User: The target is a helix-turn-helix transcriptional regulator.

Target sequence: MIAVNKLKGKIAEQGMNMTTFAKSIDLDYSSLYRRLEGQVSFTVSDVKKITKVLHLENEDIVNIFFAKEIA

Starting binder: SEELEERLAELIIEFLKKAAQRNKHPSRDTLEIIEFVVSRFLKKLSPDKRKEFEKRFEKIIKKHYDYLEENPEEEEEEEEEEKKKKKKKQ

Folding the sequences together gives this model.
């Protein structure tokens, strides 16, 4: 459902690795990875934290979380 | 910048309309995310445009929520996974 590569690009822009990013949104690494693989859905709480931590603009949110839906 | 948010809101509403036409209904988690995202877009619009989009959005998203309430089977997998995470309190 999400564009993982675009999300990773935003994470790198903020100078974080995946472990630091997971902690910043109150997840452990394995919980984040299950969401990235599609095993578990991101909750709205997750998306709100991601938006704040990565300073996402509205277009970024759509391109990351709804890429397949708007394709 | 109002034009951007208007276009983004339109894209989301069209996605929901096409999904309903195809009898494909997003999960409750996805619908909650959609509500968050659309709320952000609508805050950037003039009051008249915001009211127009809110009416259109509420109509279509209610259709998806009604489907989930009538078809709880689609939520059962999520509940079973959550129970596994809790590690039986018994």
């Amino acid at each position: 459902m999400i564009a993982v590569n675009k999300l990773k690009g935003k994470i790198a822009e903020q100078g974080m690795n995946m472990t630091t990013f997971a902690k910043s949104i109150d997840l452990d690494y394995s919980s984040l990875y299950r969401r990235l693989e599609g095993q578990v859905s991101f909750t709205v709480s997750d998306v709100k934290k991601i938006t704040k931590v990565l300073h996402l603009e509205n277009e970024d949110i759509v391109n990351i979380f709804f890429a397949k839906e708007i394709a | 910048s109002e034009e951007l948010e208007e276009r983004l809101a339109e894209l989301i509403i069209e996605f929901l309309k096409k999904a309903a036409q195809r009898n494909k209904h997003p999960s409750r988690d996805t619908l909650e995310i959609i509500e968050f995202v659309v709320s952000r877009f609508l805050k950037k619009l003039s009051p008249d445009k915001r009211k127009e989009f809110e009416k259109r959005f509420e109509k279509i998203i209610k259709k998806h929520y009604d489907y989930l309430e009538e078809n709880p089977e689609e939520e059962e997998e999520e509940e079973e996974e959550e129970k596994k995470k809790k590690k039986k309190k018994q």

Model: All structures and binding changes discussed here are computational predictions, not observations.

User: On the binder, F15 in helix 1 touches target E69. In helix 2, D29 grazes target S41 and F42, and I34 rests on target F66. Is F15->W + D29->N + I34->T favourable or unfavourable for binding?

Model: Favourable, as predicted, and this becomes the template. W15 reaches both F66 and E69, N29 hydrogen-bonds to the F42 backbone, and T34 still meets F66. The broader ring and new bond could both help, but their contributions aren't separated.

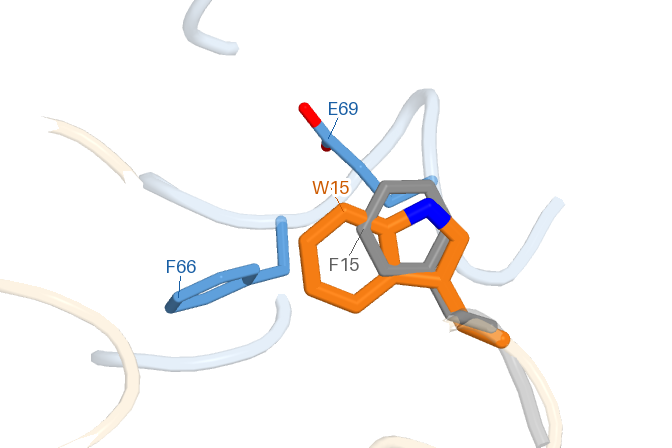
F15->W beside target F66 and E69, with the old side chain gray, the new one orange and target residues blue. These views use one predicted model apiece and draw its polar contacts as dashes; the text counts only contacts that most of the models share.

User: Binder I33 nestles against target T43, V44, V47 and F66. Does W15->H + I33->F strengthen, weaken or preserve binding?

Model: It weakens it greatly, by this estimate. The complex can't be placed reliably, so the new contacts are unknown. Histidine may cover too little of F66, or phenylalanine may crowd the site.

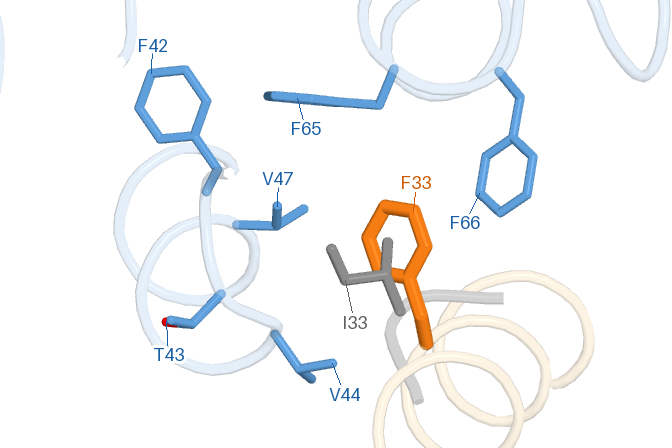
I33->F with target F42, T43, V44, V47, F65 and F66.

User: Binder loop residues K85 and K89 make no lasting target contact. How should K85->R + K89->R rank against the template?

Model: Level in predicted binding, so the template stays. R89 reaches target Q39, apparently adding little, and both charges are conserved.

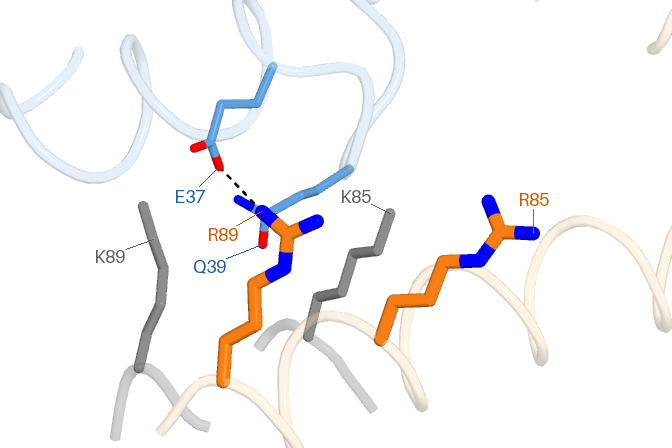
K85->R + K89->R with target E37 and Q39, the old binder overlaid on the new pose.

User: Binder F41, in helix 2, touches target N58 and V62, while K83, in helix 4, has no stable partner. Does F41->I + K83->R weaken or strengthen binding?

Model: It strengthens predicted binding and becomes the template. I41 touches only N58, and R83 stays free. Binder E5 and R40 now press against N58, and F36 shifts from target V44 to T51, though binder I12 leaves F66. The smaller residue at 41 may let the helices settle around N58.

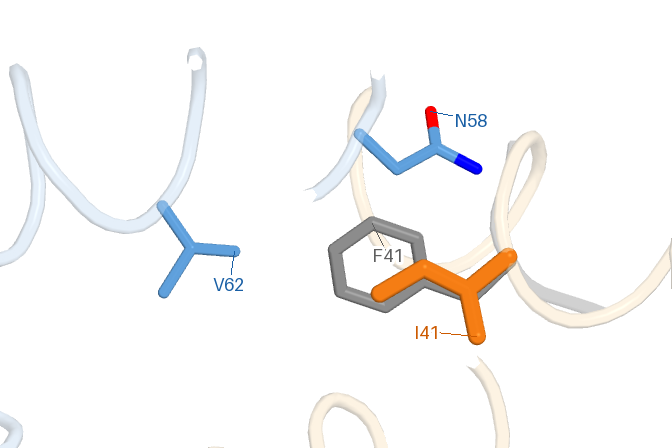
F41->I beside target N58 and V62.

User: Binder N29 now hydrogen-bonds to the backbone of target F42 and V44, near I33's hydrophobic contacts. Does N29->F + I33->N raise, lower or preserve binding?

Model: It preserves it in the prediction, and the template is unchanged. F29 lies against target S41 and T43, while N33 takes over both backbone bonds and still touches V44 and V47. Binder E76 also bonds to S41. Moving the amide one helical turn probably compensates for its loss at 29.

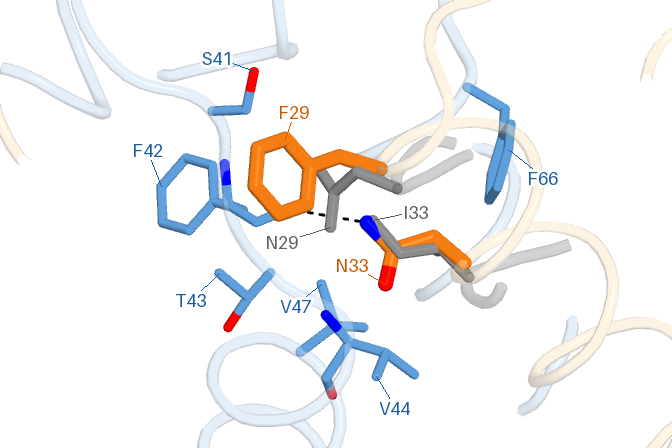
N29->F + I33->N with target S41, F42, T43, V44, V47 and F66.

User: Binder E5, in helix 1, touches and hydrogen-bonds to target N58. E78 and E80, in helix 4, have no steady partners. Can I order E5->Q + E78->I + E80->K without losing binding?

Model: Predicted binding holds steady, with no gain to carry forward. Q5 retains the hydrogen bond, and I78 and K80 remain unengaged. The negative charge at 5 seems dispensable.

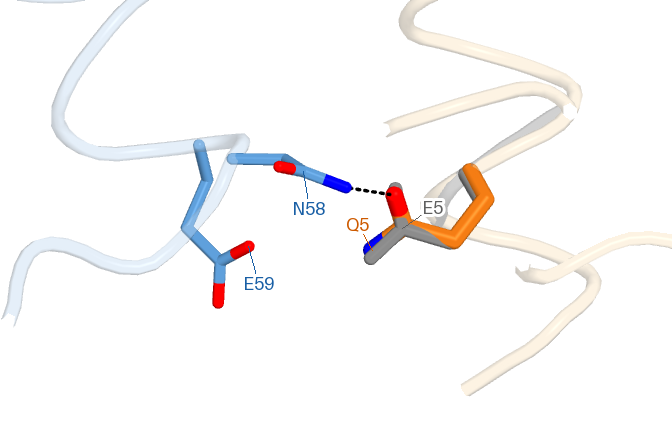
E5->Q beside target N58 and E59.

User: Binder E5 bonds to target N58, and N29 to the target backbone. Is E5->T + N29->L favourable or unfavourable?

Model: Unfavourable, according to the model. T5 loses N58, and L29 merely touches target T43. Binder F36 also leaves T51, and binder K85 nears the like-charged target R35. Losing hydrogen bonds at both sites, with no replacement amide, is the likely cost.

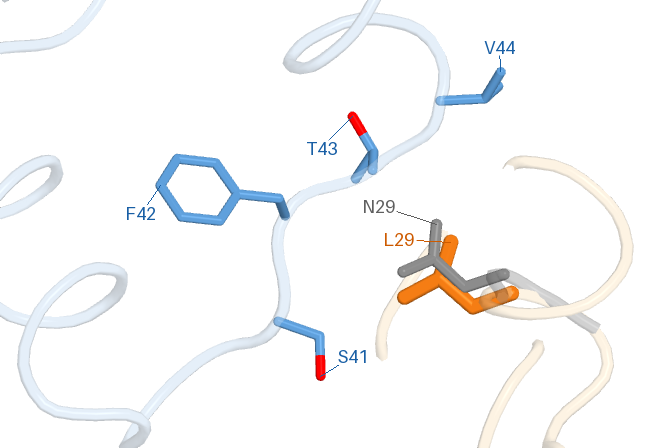
N29->L with target S41, F42, T43 and V44.

User: What is your estimate for E5->N + K84->E, changing that N58 partner and a binder loop residue without stable contacts?

Model: Binding is preserved, by this estimate, and the template stands. N5 still bonds to target N58, binder R40 gains a backbone-mediated bond to it, and E84 stays free. A shorter amide apparently serves too.

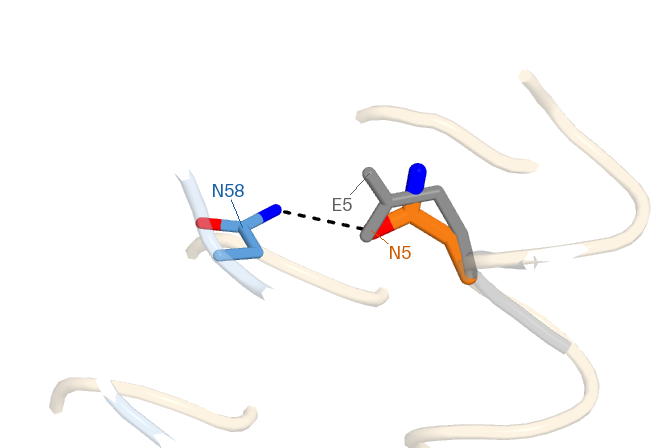
E5->N beside target N58.

User: Near E5, binder L8 touches target N58, E59 and V62. Binder F36, in helix 2, covers target V47, K48 and T51. Where does E5->K + L8->I + F36->Y rank?

Model: Far below the template in predicted binding. K5 trades the N58 bond for a salt bridge with target E59, I8 also loses N58, and Y36 moves from T51 toward V44. The salt bridge seems a poor substitute for gripping N58, though the tyrosine hydroxyl could also suit its patch badly.

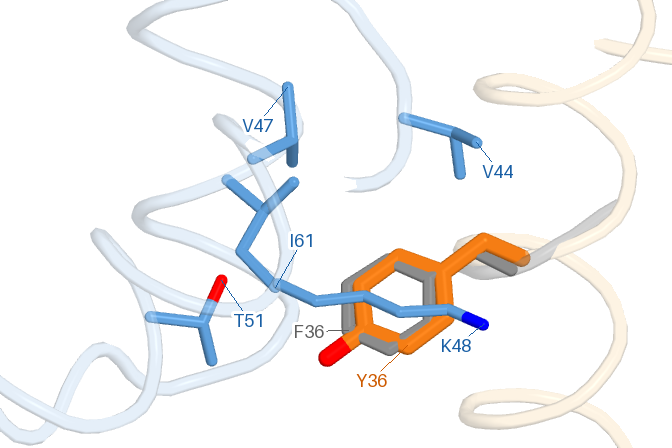
F36->Y with target V44, V47, K48, T51 and I61.

User: Binder K43, in helix 2, and E75, in helix 4, don't consistently touch the target. Does K43->D + E75->D weaken or strengthen binding?

Model: Neither; the prediction is steady, so the template remains. Neither aspartate engages the target, which probably explains why even a charge reversal passes.

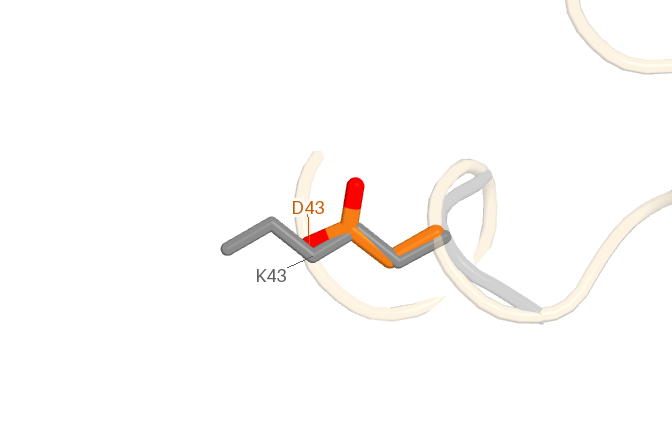
K43->D, with no target residue near enough to draw.

User: In binder helix 1, L4 touches target E59 and L11 touches target I70. In helix 2, E32 meets target V44. Does L4->M + L11->A + E32->T raise, lower or preserve binding?

Model: Computed binding is preserved, and the template stays. All three keep their partners, and binder F36 adds V44. These contacts appear undemanding, since even alanine suffices at 11.

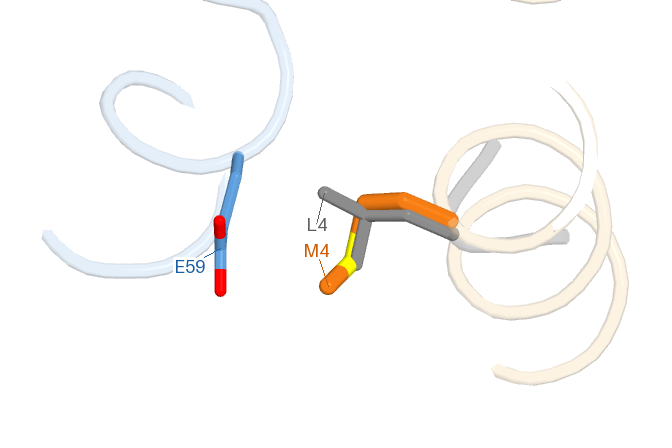
L4->M beside target E59.

User: Can I order E32->D + R83->E without losing binding, given that binder E32 touches target V44 and R83 has no regular partner?

Model: Yes, binding is predicted to hold, though not enough changes to replace the template. D32 keeps V44, and E83 only brushes target V40. This suggests isoleucine, rather than arginine, drove the gain from F41->I + K83->R.

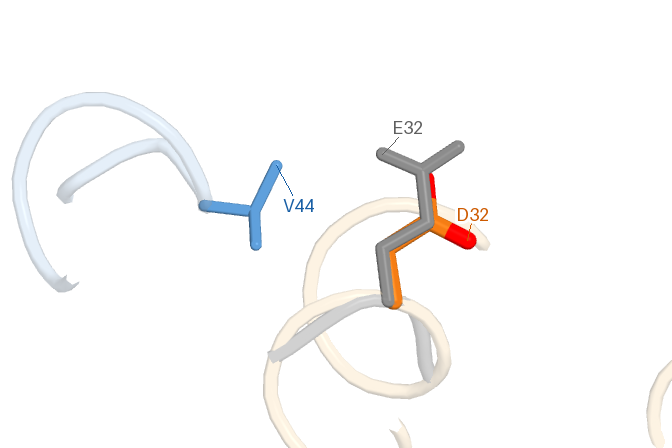
E32->D beside target V44.

User: Binder E5 bonds to target N58, T34 rests on target F66, and R83 is free. Is E5->Q + T34->I + R83->K favourable or unfavourable?

Model: Unfavourable in the prediction. Q5 keeps its bond, I34 touches F66 and K83 stays free, but binder V37 loses F66. Since Q5 and a change at 83 were tolerated earlier, I suspect the bulkier I34 disturbs packing around that ring.

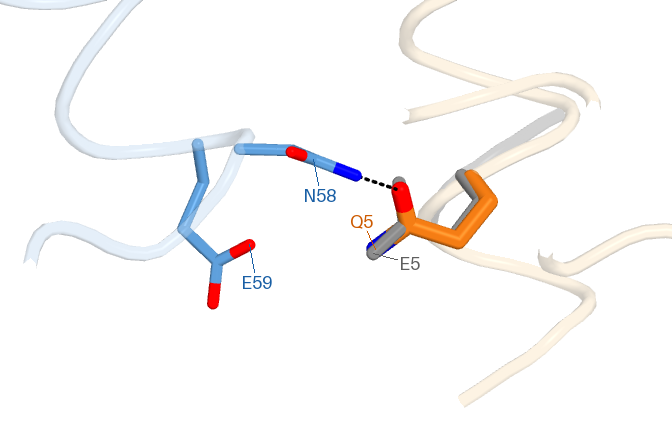
E5->Q with target N58 and E59.

User: Binder L8 touches target N58, E59 and V62, L11 touches I70, and F36 spans V47, K48 and T51. What is your estimate for L8->F + L11->I + F36->L?

Model: Binding weakens sharply, by this estimate. F8 loses N58, L36 loses T51, and I11 keeps I70. Binder L4 also leaves target E59. Phenylalanine may be too bulky at 8 or leucine too small at 36; this design can't distinguish them.

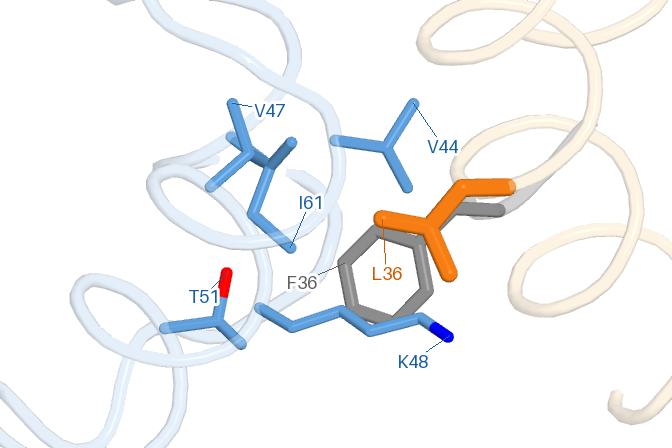
F36->L with target V44, V47, K48, T51 and I61.

User: Binder E5 and I41 both touch target N58, and E32 touches V44. How does E5->D + E32->D + I41->S rank?

Model: Far below the template, as modelled. D5 and S41 both hydrogen-bond to N58, and D32 keeps V44. Binder W15 gains contacts with target E69 and I70, but V37 loses F66. D32 was tolerated before, so the likelier causes are lost hydrophobic bulk at 41 or the shorter acid at 5. Hydrogen bonds to N58 alone seem insufficient.

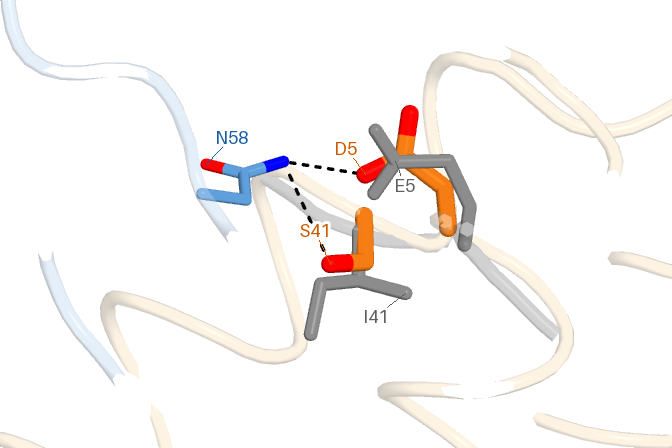
E5->D + I41->S around target N58.

User: With binder L4 against target E59, E32 against V44 and R83 unpartnered, does L4->T + E32->D + R83->M weaken or strengthen binding?

Model: Neither; predicted binding is steady and the template is retained. T4 only skims E59, D32 keeps V44, and M83 stays free. Close contact at 4 looks optional.

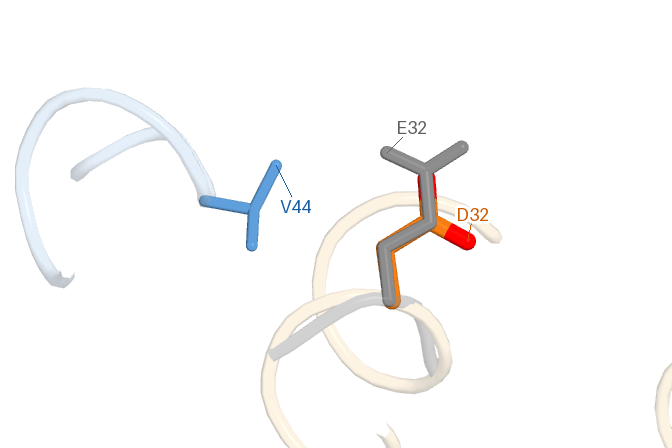
E32->D next to target V44.

User: Binder E5 hydrogen-bonds to target N58, which I41 also touches. Does E5->L + I41->F raise, lower or preserve binding?

Model: It lowers predicted binding substantially. L5 touches N58 but cannot hydrogen-bond through its side chain, and F41 regains target V62. Binder L8 and R40 stop packing against N58, and R40 loses its bond to the target L56 backbone. The ring may wedge this cluster open, compounding the lost bond at 5.

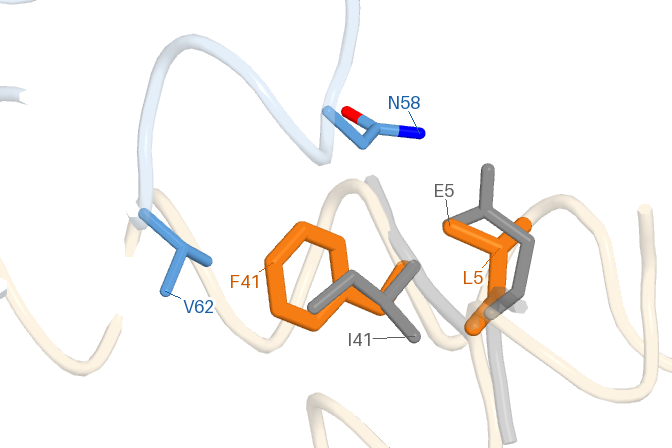
E5->L + I41->F with target N58 and V62.

User: Which design is best overall?

Model: The template carrying F15->W + D29->N + I34->T + F41->I + K83->R. Its predicted binding is far better than the starting binder's, and its interface is modelled with confidence.

Final sequence: SEELEERLAELIIEWLKKAAQRNKHPSRNTLEITEFVVSRILKKLSPDKRKEFEKRFEKIIKKHYDYLEENPEEEEEEEEEERKKKKKKQ

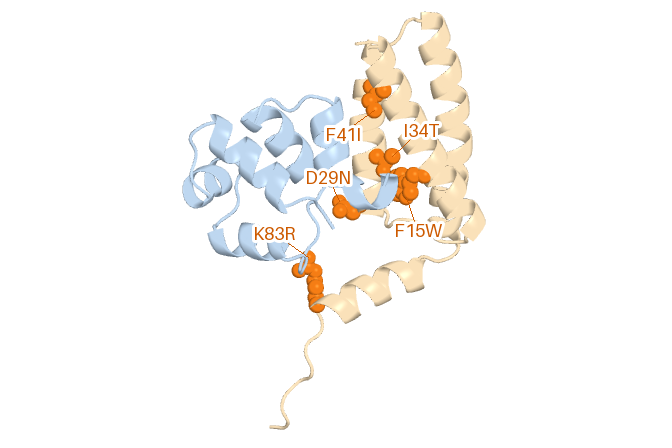
The final complex, with the target pale blue, the binder pale orange and side chains differing from the start as orange spheres.

User: What does this target want from a binder?

Model: The predictions favor a close fit around target N58: a hydrogen-bonding glutamate, glutamine or asparagine at binder position 5, leucine at 8, arginine at 40 and isoleucine at 41. They also favor hydrophobic cover of target V47, T51, I61 and F66 by binder W15, I33, F36 and V37, with the small T34 alongside. An asparagine should reach the backbone of target F42 and V44, from position 29 or alternatively 33.

Binder positions 4, 11, 32 and 43 and the tested C-terminal sites look permissive. The predictions argue against losing the hydrogen bond at 5, putting serine or phenylalanine at 41, restoring isoleucine at 34, replacing L8 or F36, or combining H15 with F33. These warnings all come from combined mutations, so the blame on any single residue is an inference.